The surface covered by this nanobody was a stretch of neighboring helices on an HPt domain-containing protein from Alphaproteobacteria, with hydrophobic side chains lying among polar and charged ones. Every complex described here was a computed model, and every outcome a prediction drawn from it, with nothing measured.

The target sequence was: MTDTAPAPLALLDRDHLNAMTGGDQSLAVEVIEIFRHQAEIWSRLLDPMADRSQWADAAHTLKGASLGIGALRLASICEKAERLGRGEATPSRTAAAVMLGDVKDTLGDTLEAVARAAYELASPGPKRSS

The nanobody began as: EVQLLESGGGEVQPGGSLRLSCAASGFTFSDSAMSWYRQAPGKQREWVSVISHGGHTQYAESVKGRFTISRDNAKNTLYLQMSSLRAEDTAVYYCAKFAIVGGLLIAYWGQGTLVTVKP

Predicted starting complex, target first:
């Protein structure tokens, strides 16, 4: 019964991450740090001046890492970037630059959300209920 | 089960070369990005190199131009060709892959292979 436009995808699904870690804050921080490291490595290959197979492979891998922490918005845009790179026609340099720019902008927002989550998990403070 | 088994470590003189191998099993190797990491005595584990499932590579600045990562998908094997070795390259070298298990991003590591570059 969802005939209306879908809700925007989350930058970081904190409830999903908490559920999958069983509420273990140390494990959640570890998973977040793995993601930040993978994002740093793979974002280096998101270059519209490179062969499209390179940035499509990087988008594919970053999509996987994003799913592994609940970064649903980033996963979705990485999927779009991958599809653009693997399509029948080679995208123009301008189209690739626009798409990869959107990926990098979303990555930036995601990293801010991830950094906030890591800070909150490391801080001694009251837990949120429910 | 995922298994990663490194080999090829040993002692070399400065300027020497070694080729490390990582035999992989328990997953579809050709669909997976693969990485090398290393850990020197008393230091944290650090990233060395990565190769995408399609063969695209990136290197840590400290090894760029000296190390070459490659893969043989028919043999399910990851390689690291190391040349122009230096004392600071002395470390235990680890093969790694990252995967989603139970909805979480996790790392699988091999047991490691020791590379010693004599001073």
């Amino acid at each position: 019964m969802t005939d209306t436009a879908p809700a925007p995808l989350a930058l970081l699904d904190r409830d999903h991450l908490n559920a999958m870690t069983g509420g273990d804050q140390s494990l959640a921080v570890e998973v977040i740090e793995i993601f930040r490291h993978q994002a740093e490595i793979w974002s280096r290959l998101l270059d519209p001046m490179a062969d499209r197979s390179q940035w499509a492979d990087a988008a594919h891998t970053l999509k996987g890492a994003s799913l592994g922490i609940g970064a649903l918005r980033l996963a979705s845009i990485c999927e779009k970037a991958e599809r653009l790179g693997r399509g029948e026609a080679t995208p123009s340099r301008t189209a690739a630059a626009v798409m990869l720019g959107d990926v990098k902008d979303t990555l930036g927002d995601t990293l801010e959300a991830v950094a906030r989550a890591a800070y909150e998990l490391a801080s001694p403070g009251p837990k949120r209920s429910s | 089960e995922v298994q990663l088994l490194e080999s090829g470590g040993g002692e070399v003189q400065p300027g020497g070369s070694l080729r490390l191998s990582c035999a992989a099993s328990g997953f579809t190797f050709s669909d997976s990005a693969m990485s090398w990491y290393r850990q020197a005595p008393g230091k944290q584990r650090e990233w060395v190199s990565v190769i995408s499932h399609g063969g695209h590579t990136q290197y840590a600045e400290s090894v760029k131009g000296r190390f070459t990562i490659s893969r043989d998908n028919a043999k399910n094997t990851l390689y690291l060709q190391m040349s122009s070795l230096r004392a600071e390259d002395t470390a235990v070298y680890y093969c790694a892959k990252f995967a989603i298990v139970g909805g979480l991003l996790i790392a699988y590591w091999g047991q490691g292979t020791l590379v010693t570059v004599k001073p």

Numbering ran sequentially along each chain, without an antibody scheme. The binder's CDR2 loop sat around the target's Trp42 and Asp57, while CDR3 reached across Met20, Ile34 and Gly68. Each variant was compared with the parent sequence, meaning the best design up to that point.

The first variant changed histidine 53 to proline in CDR2. The histidine had rested against the target's Asp57 and hydrogen-bonded to Arg86. Computed binding went down sharply, and the nanobody could not be placed reliably. Proline restricts the backbone and may have distorted the loop.

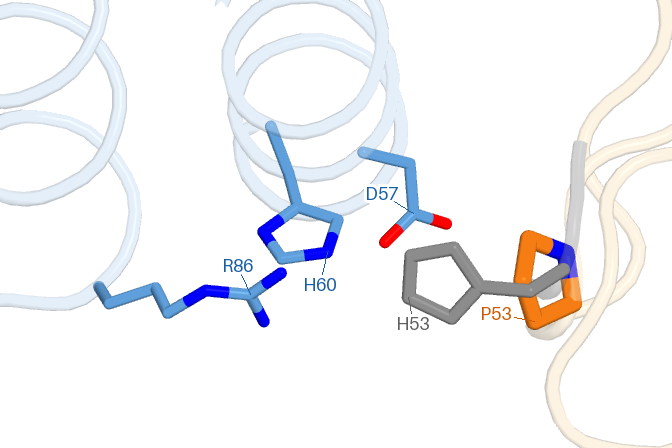
Histidine 53 to proline, with the old side chain in gray, the new one in orange, and the target's Asp57, His60 and Arg86 in blue. Throughout, dashed lines are the polar contacts of just the one model drawn; the text goes by what most predictions agree on, which may be fewer bonds.

In CDR3, the next edit took leucine 105 to threonine. The leucine had nestled among the target's Ile34, Phe35, Ala65 and Gly68, its backbone hydrogen-bonded to that of Gly68. Predicted affinity fell steeply. No dependable binding arrangement emerged, but threonine was probably too short and polar for this greasy spot.

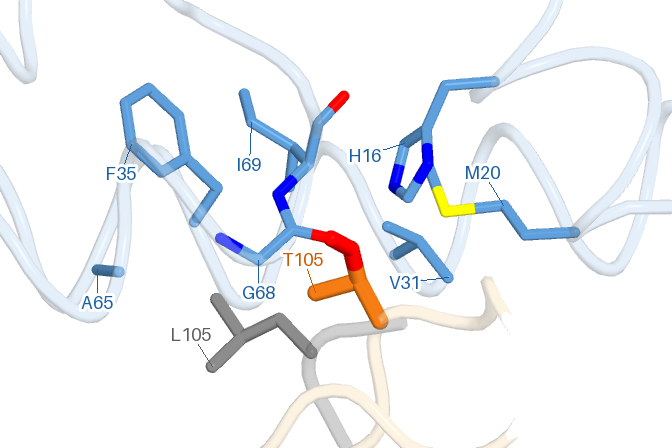
Leucine 105 to threonine, near the target's Phe35, Ala65 and Gly68.

Then came histidine 56 to tyrosine together with leucine 104 to valine. The histidine had touched the target's Ser53 and Gln54, hydrogen-bonding to the serine and to the glutamine's backbone, while the leucine had covered Met20, Thr21 and Val31. The modelled interface deteriorated badly, leaving the new contacts uncertain. Either altered hydrogen-bond geometry or a shorter hydrophobic reach could have been responsible.

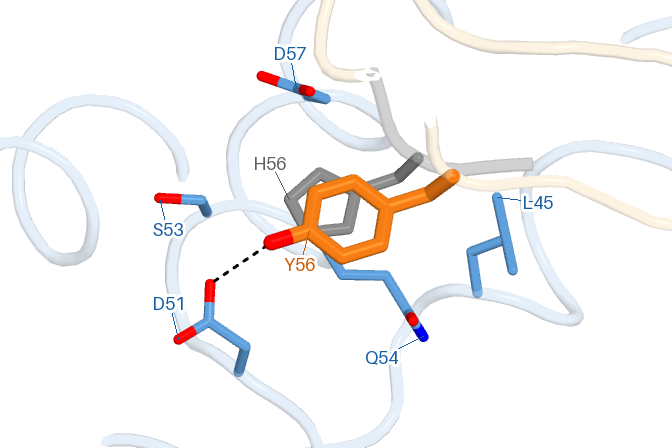
Histidine 56 to tyrosine, beside the target's Ser53 and Gln54.

Another pair changed glutamine 58 to tyrosine and leucine 105 to methionine. The glutamine had lain against the target's Arg44 and Leu45, and the leucine in the site by Phe35. The combination was computed to be highly unfavorable, with no trustworthy placement. A bulky ring or a more flexible, unbranched chain may have fitted poorly, though their effects could not be separated.

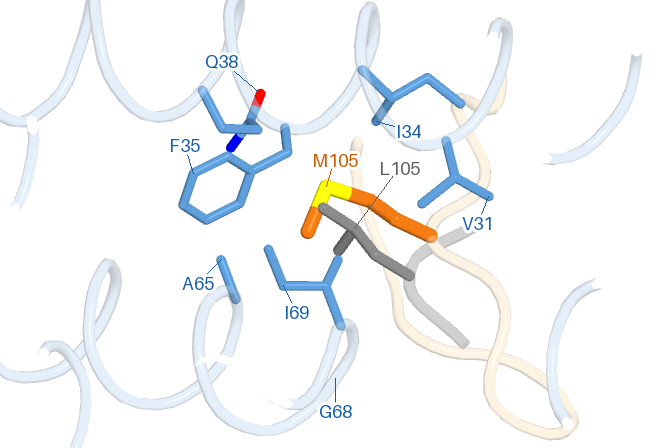
Leucine 105 to methionine, among the target's Ile34, Phe35, Ala65 and Gly68.

The following variant changed isoleucine 100 to valine, where CDR3 had touched the target's Gly64 and Leu67. Predicted affinity rose, and this became the parent sequence. The valine met the target's Gly68 instead. Glycines leave a helix surface flat, so a slightly smaller hydrophobic side chain perhaps let the loop settle more comfortably.

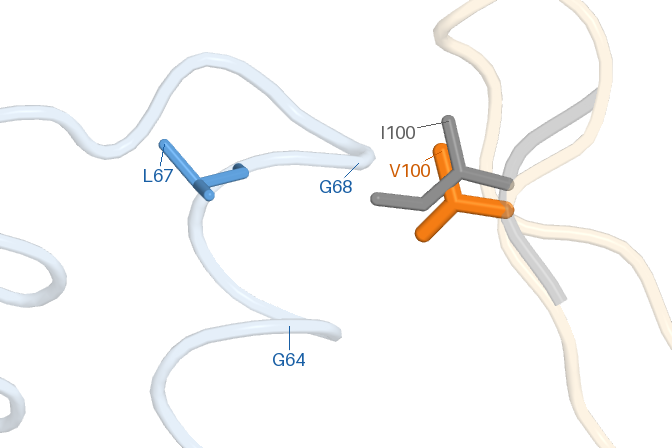
Isoleucine 100 to valine, with the target's Gly64, Leu67 and Gly68.

On that background, glycine 54 to tyrosine was paired with valine 100 to histidine. The glycine's backbone had hydrogen-bonded to the target's Asp57, and the valine had rested on Gly68. This variant was expected to be a much weaker binder, and its position on the target was unresolved. Both edits added bulk, and either may have crowded a close approach.

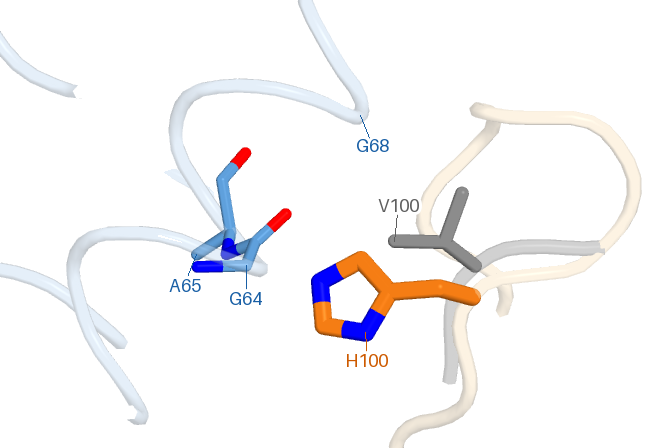
Valine 100 to histidine, by the target's Gly64, Ala65 and Gly68.

Next was valine 50 to isoleucine, at a CDR2 position that had pressed against the target's Ile41 and Trp42. Computed binding went down a long way. There were no reliable new contacts to inspect, but such sensitivity to one extra carbon suggested a tight fit.

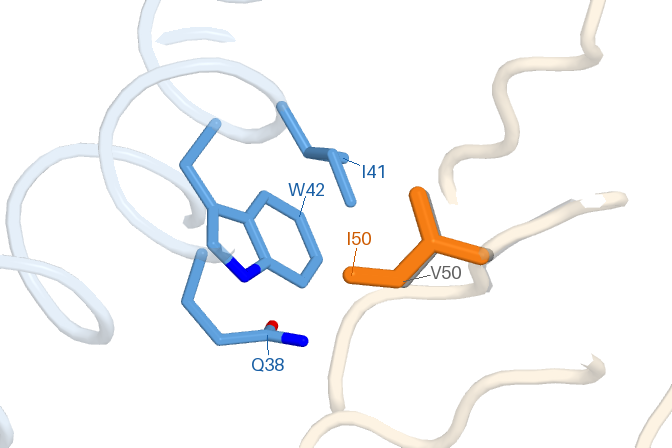
Valine 50 to isoleucine, alongside the target's Gln38, Ile41 and Trp42.

Nearby, an edit changed histidine 53 to phenylalanine. In the current parent sequence, the histidine had leaned on the target's Asp57 and His60. The modelled interface improved, and the edit was carried forward. Phenylalanine touched the same residues, so the contacts alone did not explain the gain. Its larger, less polar ring may have covered them better.

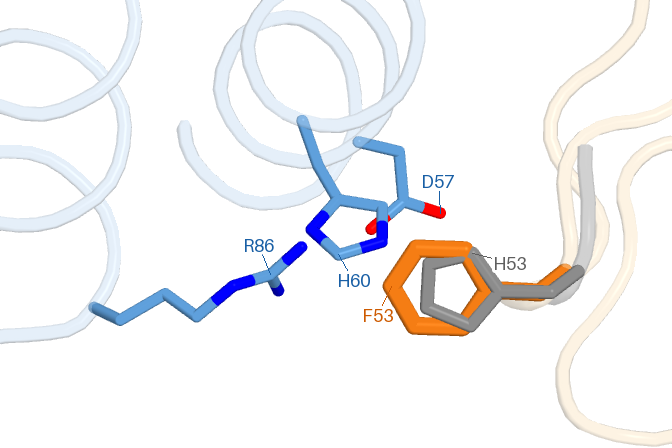
Histidine 53 to phenylalanine, with the target's Asp57, His60 and Arg86.

The next variant combined phenylalanine 53 to histidine with leucine 104 to phenylalanine. The old ring had contacted the target's Asp57 and His60, and the leucine Met20, Thr21 and Val31. Predicted affinity fell greatly, and no convincing complex was obtained. Reversing the previous edit probably cost something, and an aromatic ring may also have been too broad for the leucine's site.

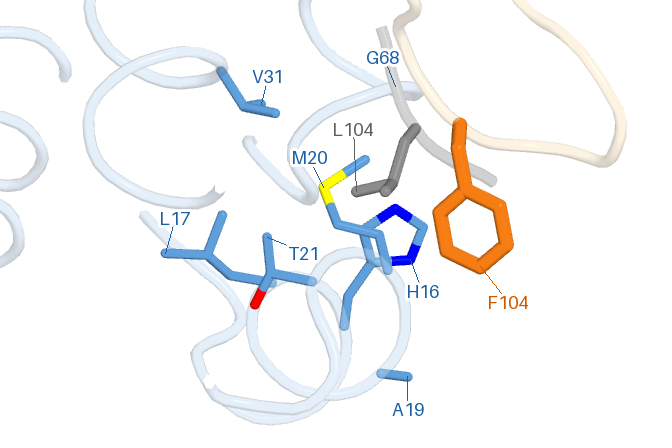
Leucine 104 to phenylalanine, near the target's Met20, Thr21 and Val31.

Valine 50 to tyrosine was then tried with phenylalanine 98 to tyrosine. The valine had sat on the target's Ile41 and Trp42, and the phenylalanine on Ile34 and Gln38. Together they were computed to be strongly unfavorable, with the binding geometry left in doubt. Crowding at binder position 50 would fit the isoleucine result, although the new hydroxyl at 98 could also have mattered.

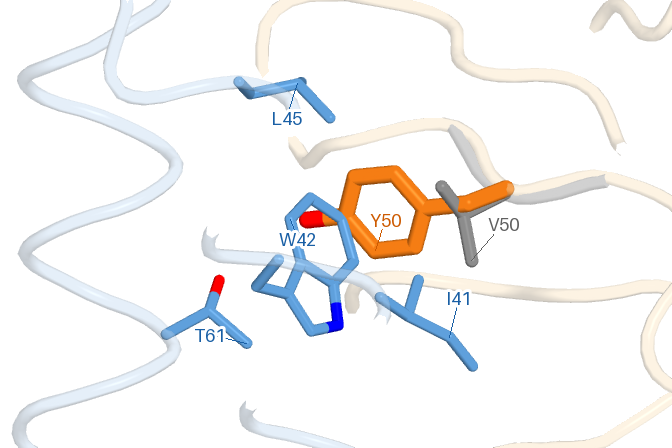
Valine 50 to tyrosine, laid onto the parent sequence's pose, with the target's Ile41, Trp42, Leu45 and Thr61.

A single edit took phenylalanine 53 to valine, replacing the ring that had lain over the target's Asp57 and His60. Computed binding went down, so the phenylalanine stayed. Valine only grazed Asp57, and although the binder's framework Tyr37 gained a hydrogen bond to the target's Gln38, this apparently did not offset the lost coverage.

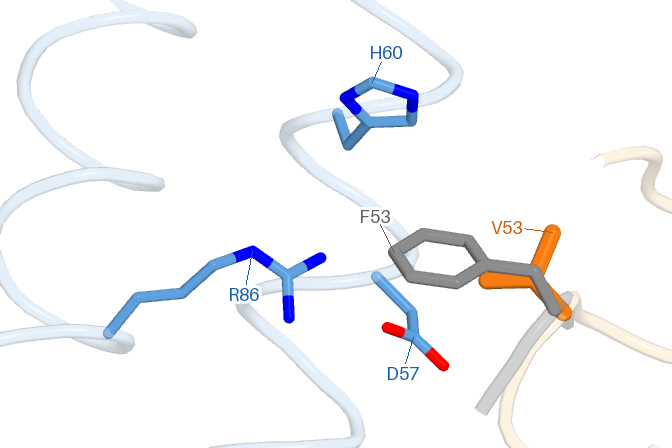
Phenylalanine 53 to valine, beside the target's Asp57, His60 and Arg86.

After that came histidine 56 to glutamine with phenylalanine 98 to proline. The histidine had hydrogen-bonded at the target's Ser53 and Gln54, and the phenylalanine had met Ile34 and Gln38. The modelled interface deteriorated severely, and new contacts could not be assigned with confidence. Glutamine may have failed to mimic histidine, or proline may have both sacrificed packing and bent CDR3.

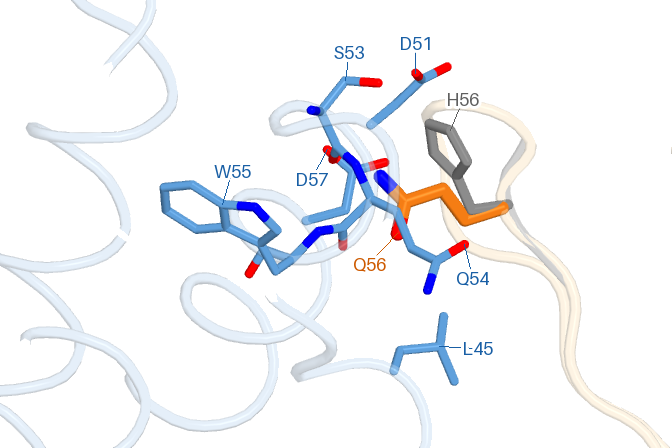
Histidine 56 to glutamine, superimposed on the parent sequence's pose, with the target's Ser53, Gln54 and Asp57.

Within CDR3, another variant changed glycine 103 to proline. The glycine's backbone had formed a hydrogen bond with the target's His16. The result was expected to be a far weaker binder. Proline touched the target's Met20 instead, while the binder's Leu104 lost the target's Val31, and the binder's Leu105 lost its backbone bond to Gly68. The rigid ring seemed to have pulled its neighbors out of place.

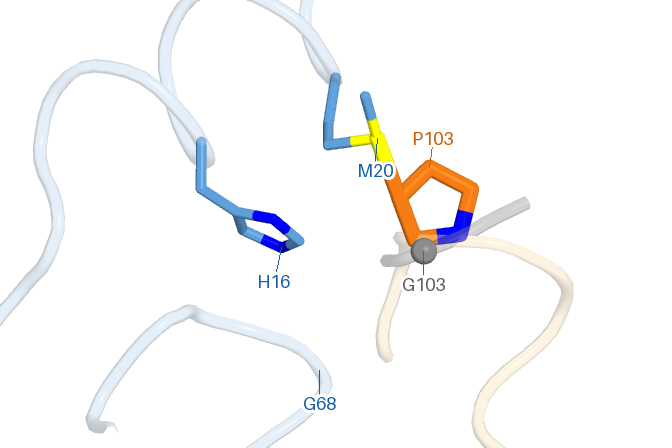
Glycine 103 to proline, with the target's His16, Met20 and Gly68.

Glutamine 58 to serine was next combined with isoleucine 106 to valine. The glutamine had contacted the target's Arg44 and Leu45, whereas the isoleucine had only brushed Ile34. Computed binding went up, and both edits entered the parent sequence. Serine retained just the Leu45 contact, and valine still skimmed Ile34. These contacts offered no clear explanation, and neither edit could be credited alone.

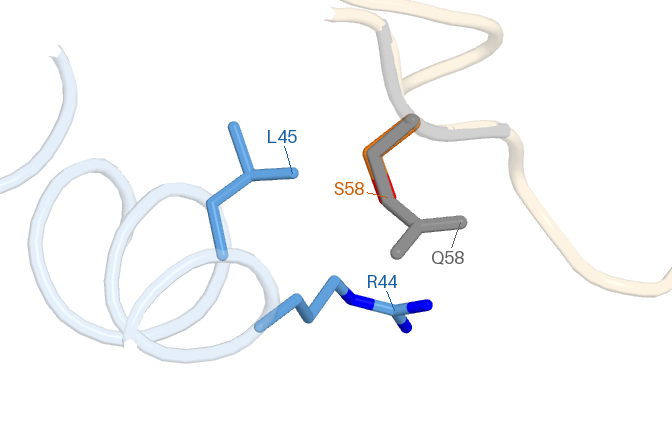
Glutamine 58 to serine, next to the target's Arg44 and Leu45.

A further variant changed histidine 56 to leucine and leucine 104 to isoleucine. The histidine had bonded to the target's Ser53 and Gln54, and the original leucine had spanned Met20, Thr21 and Val31. Predicted affinity fell sharply. The binder's Leu56 touched Gln54 without hydrogen bonds, its Ile104 kept only Met20, and its Ser58 lost the target's Leu45. Both the missing polar groups and the shifted branch point plausibly contributed.

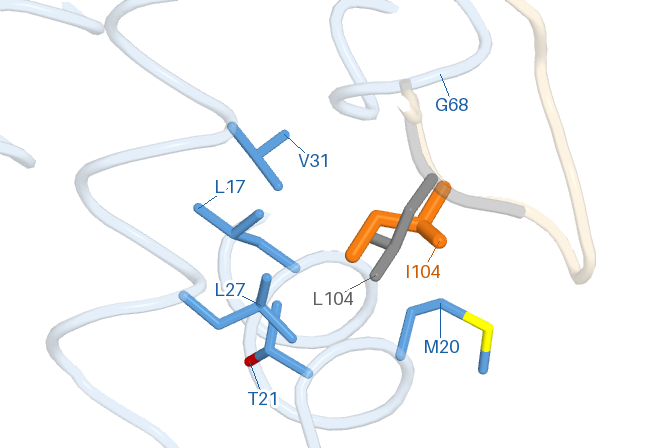
Leucine 104 to isoleucine, among the target's Met20, Thr21, Leu27 and Val31.

Phenylalanine 98 to histidine was tried alone, where the ring had rested on the target's Ile34 and Gln38. This was computed to be very unfavorable. Histidine touched Gln38 and hydrogen-bonded to it but gave up Ile34, and the binder's Leu104 lost the target's Thr21. Hydrophobic packing appeared to be worth more here than an added polar bond.

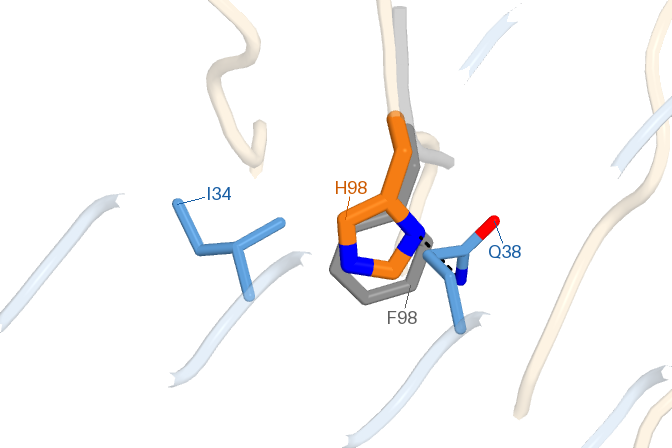
Phenylalanine 98 to histidine, with the target's Ile34 and Gln38.

Phenylalanine 53 to serine was paired with leucine 104 to valine. The phenylalanine had covered the target's Asp57 and His60, and the leucine Met20, Thr21 and Val31. The modelled interface deteriorated greatly. Serine made no lasting contact, and valine reached Met20 and Val31 but missed Thr21. Either side chain, or both, may have been too short.

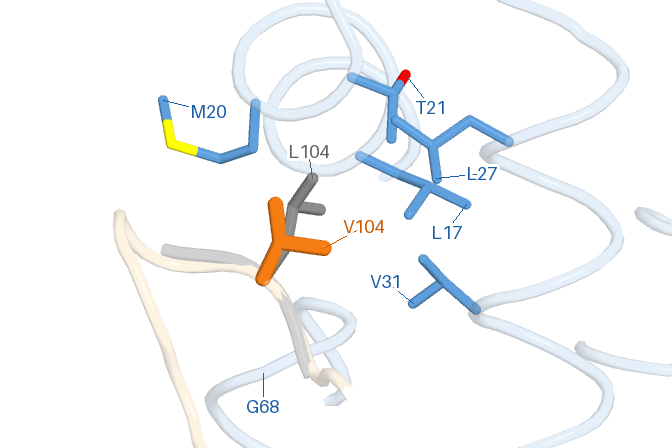
Leucine 104 to valine, near the target's Met20, Thr21 and Val31.

The best design overall carried histidine 53 to phenylalanine, glutamine 58 to serine, isoleucine 100 to valine and isoleucine 106 to valine. Its interface was modelled with confidence, and it was expected to be a much stronger binder than the starting nanobody.

Its sequence was: EVQLLESGGGEVQPGGSLRLSCAASGFTFSDSAMSWYRQAPGKQREWVSVISFGGHTSYAESVKGRFTISRDNAKNTLYLQMSSLRAEDTAVYYCAKFAVVGGLLVAYWGQGTLVTVKP

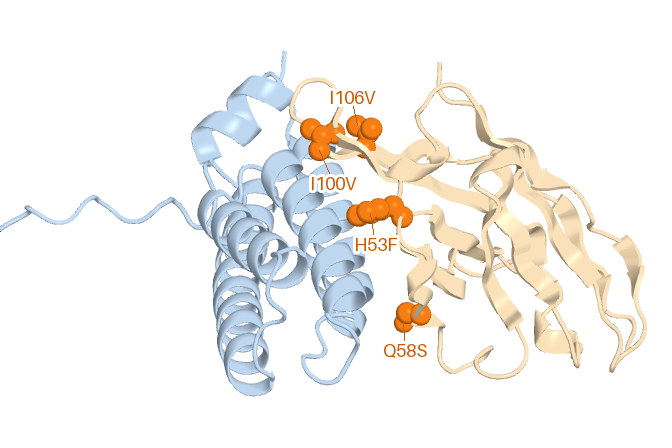
The whole final complex, with the target in pale blue, the binder in pale orange, and side chains that differ from the start as orange spheres.

So what did this target want from a binder? In CDR3, the predictions favored hydrophobic side chains of particular shapes: Phe98 on the target's Ile34 and Gln38, a compact Val100 on Gly68, Leu104 across Met20, Thr21 and Val31, and Leu105 beside Phe35 with its backbone bonded to Gly68. In CDR2, they favored a small Val50 against the target's Ile41 and Trp42, an aromatic Phe53 over Asp57 and His60, and retained hydrogen bonds from the binder's Ser52, Gly54 and His56. The binder's Ala33, Tyr37 and Trp47 completed the interface but, like Ser52, were never varied. Its Ser58 and Val106 were favored only as a pair, and the evidence for Gly54, His56 and Leu104 also came from paired edits. The predictions argued against proline at binder positions 53 and 103, extra bulk at 50, small side chains at 53, and polar replacements at 98 and 105.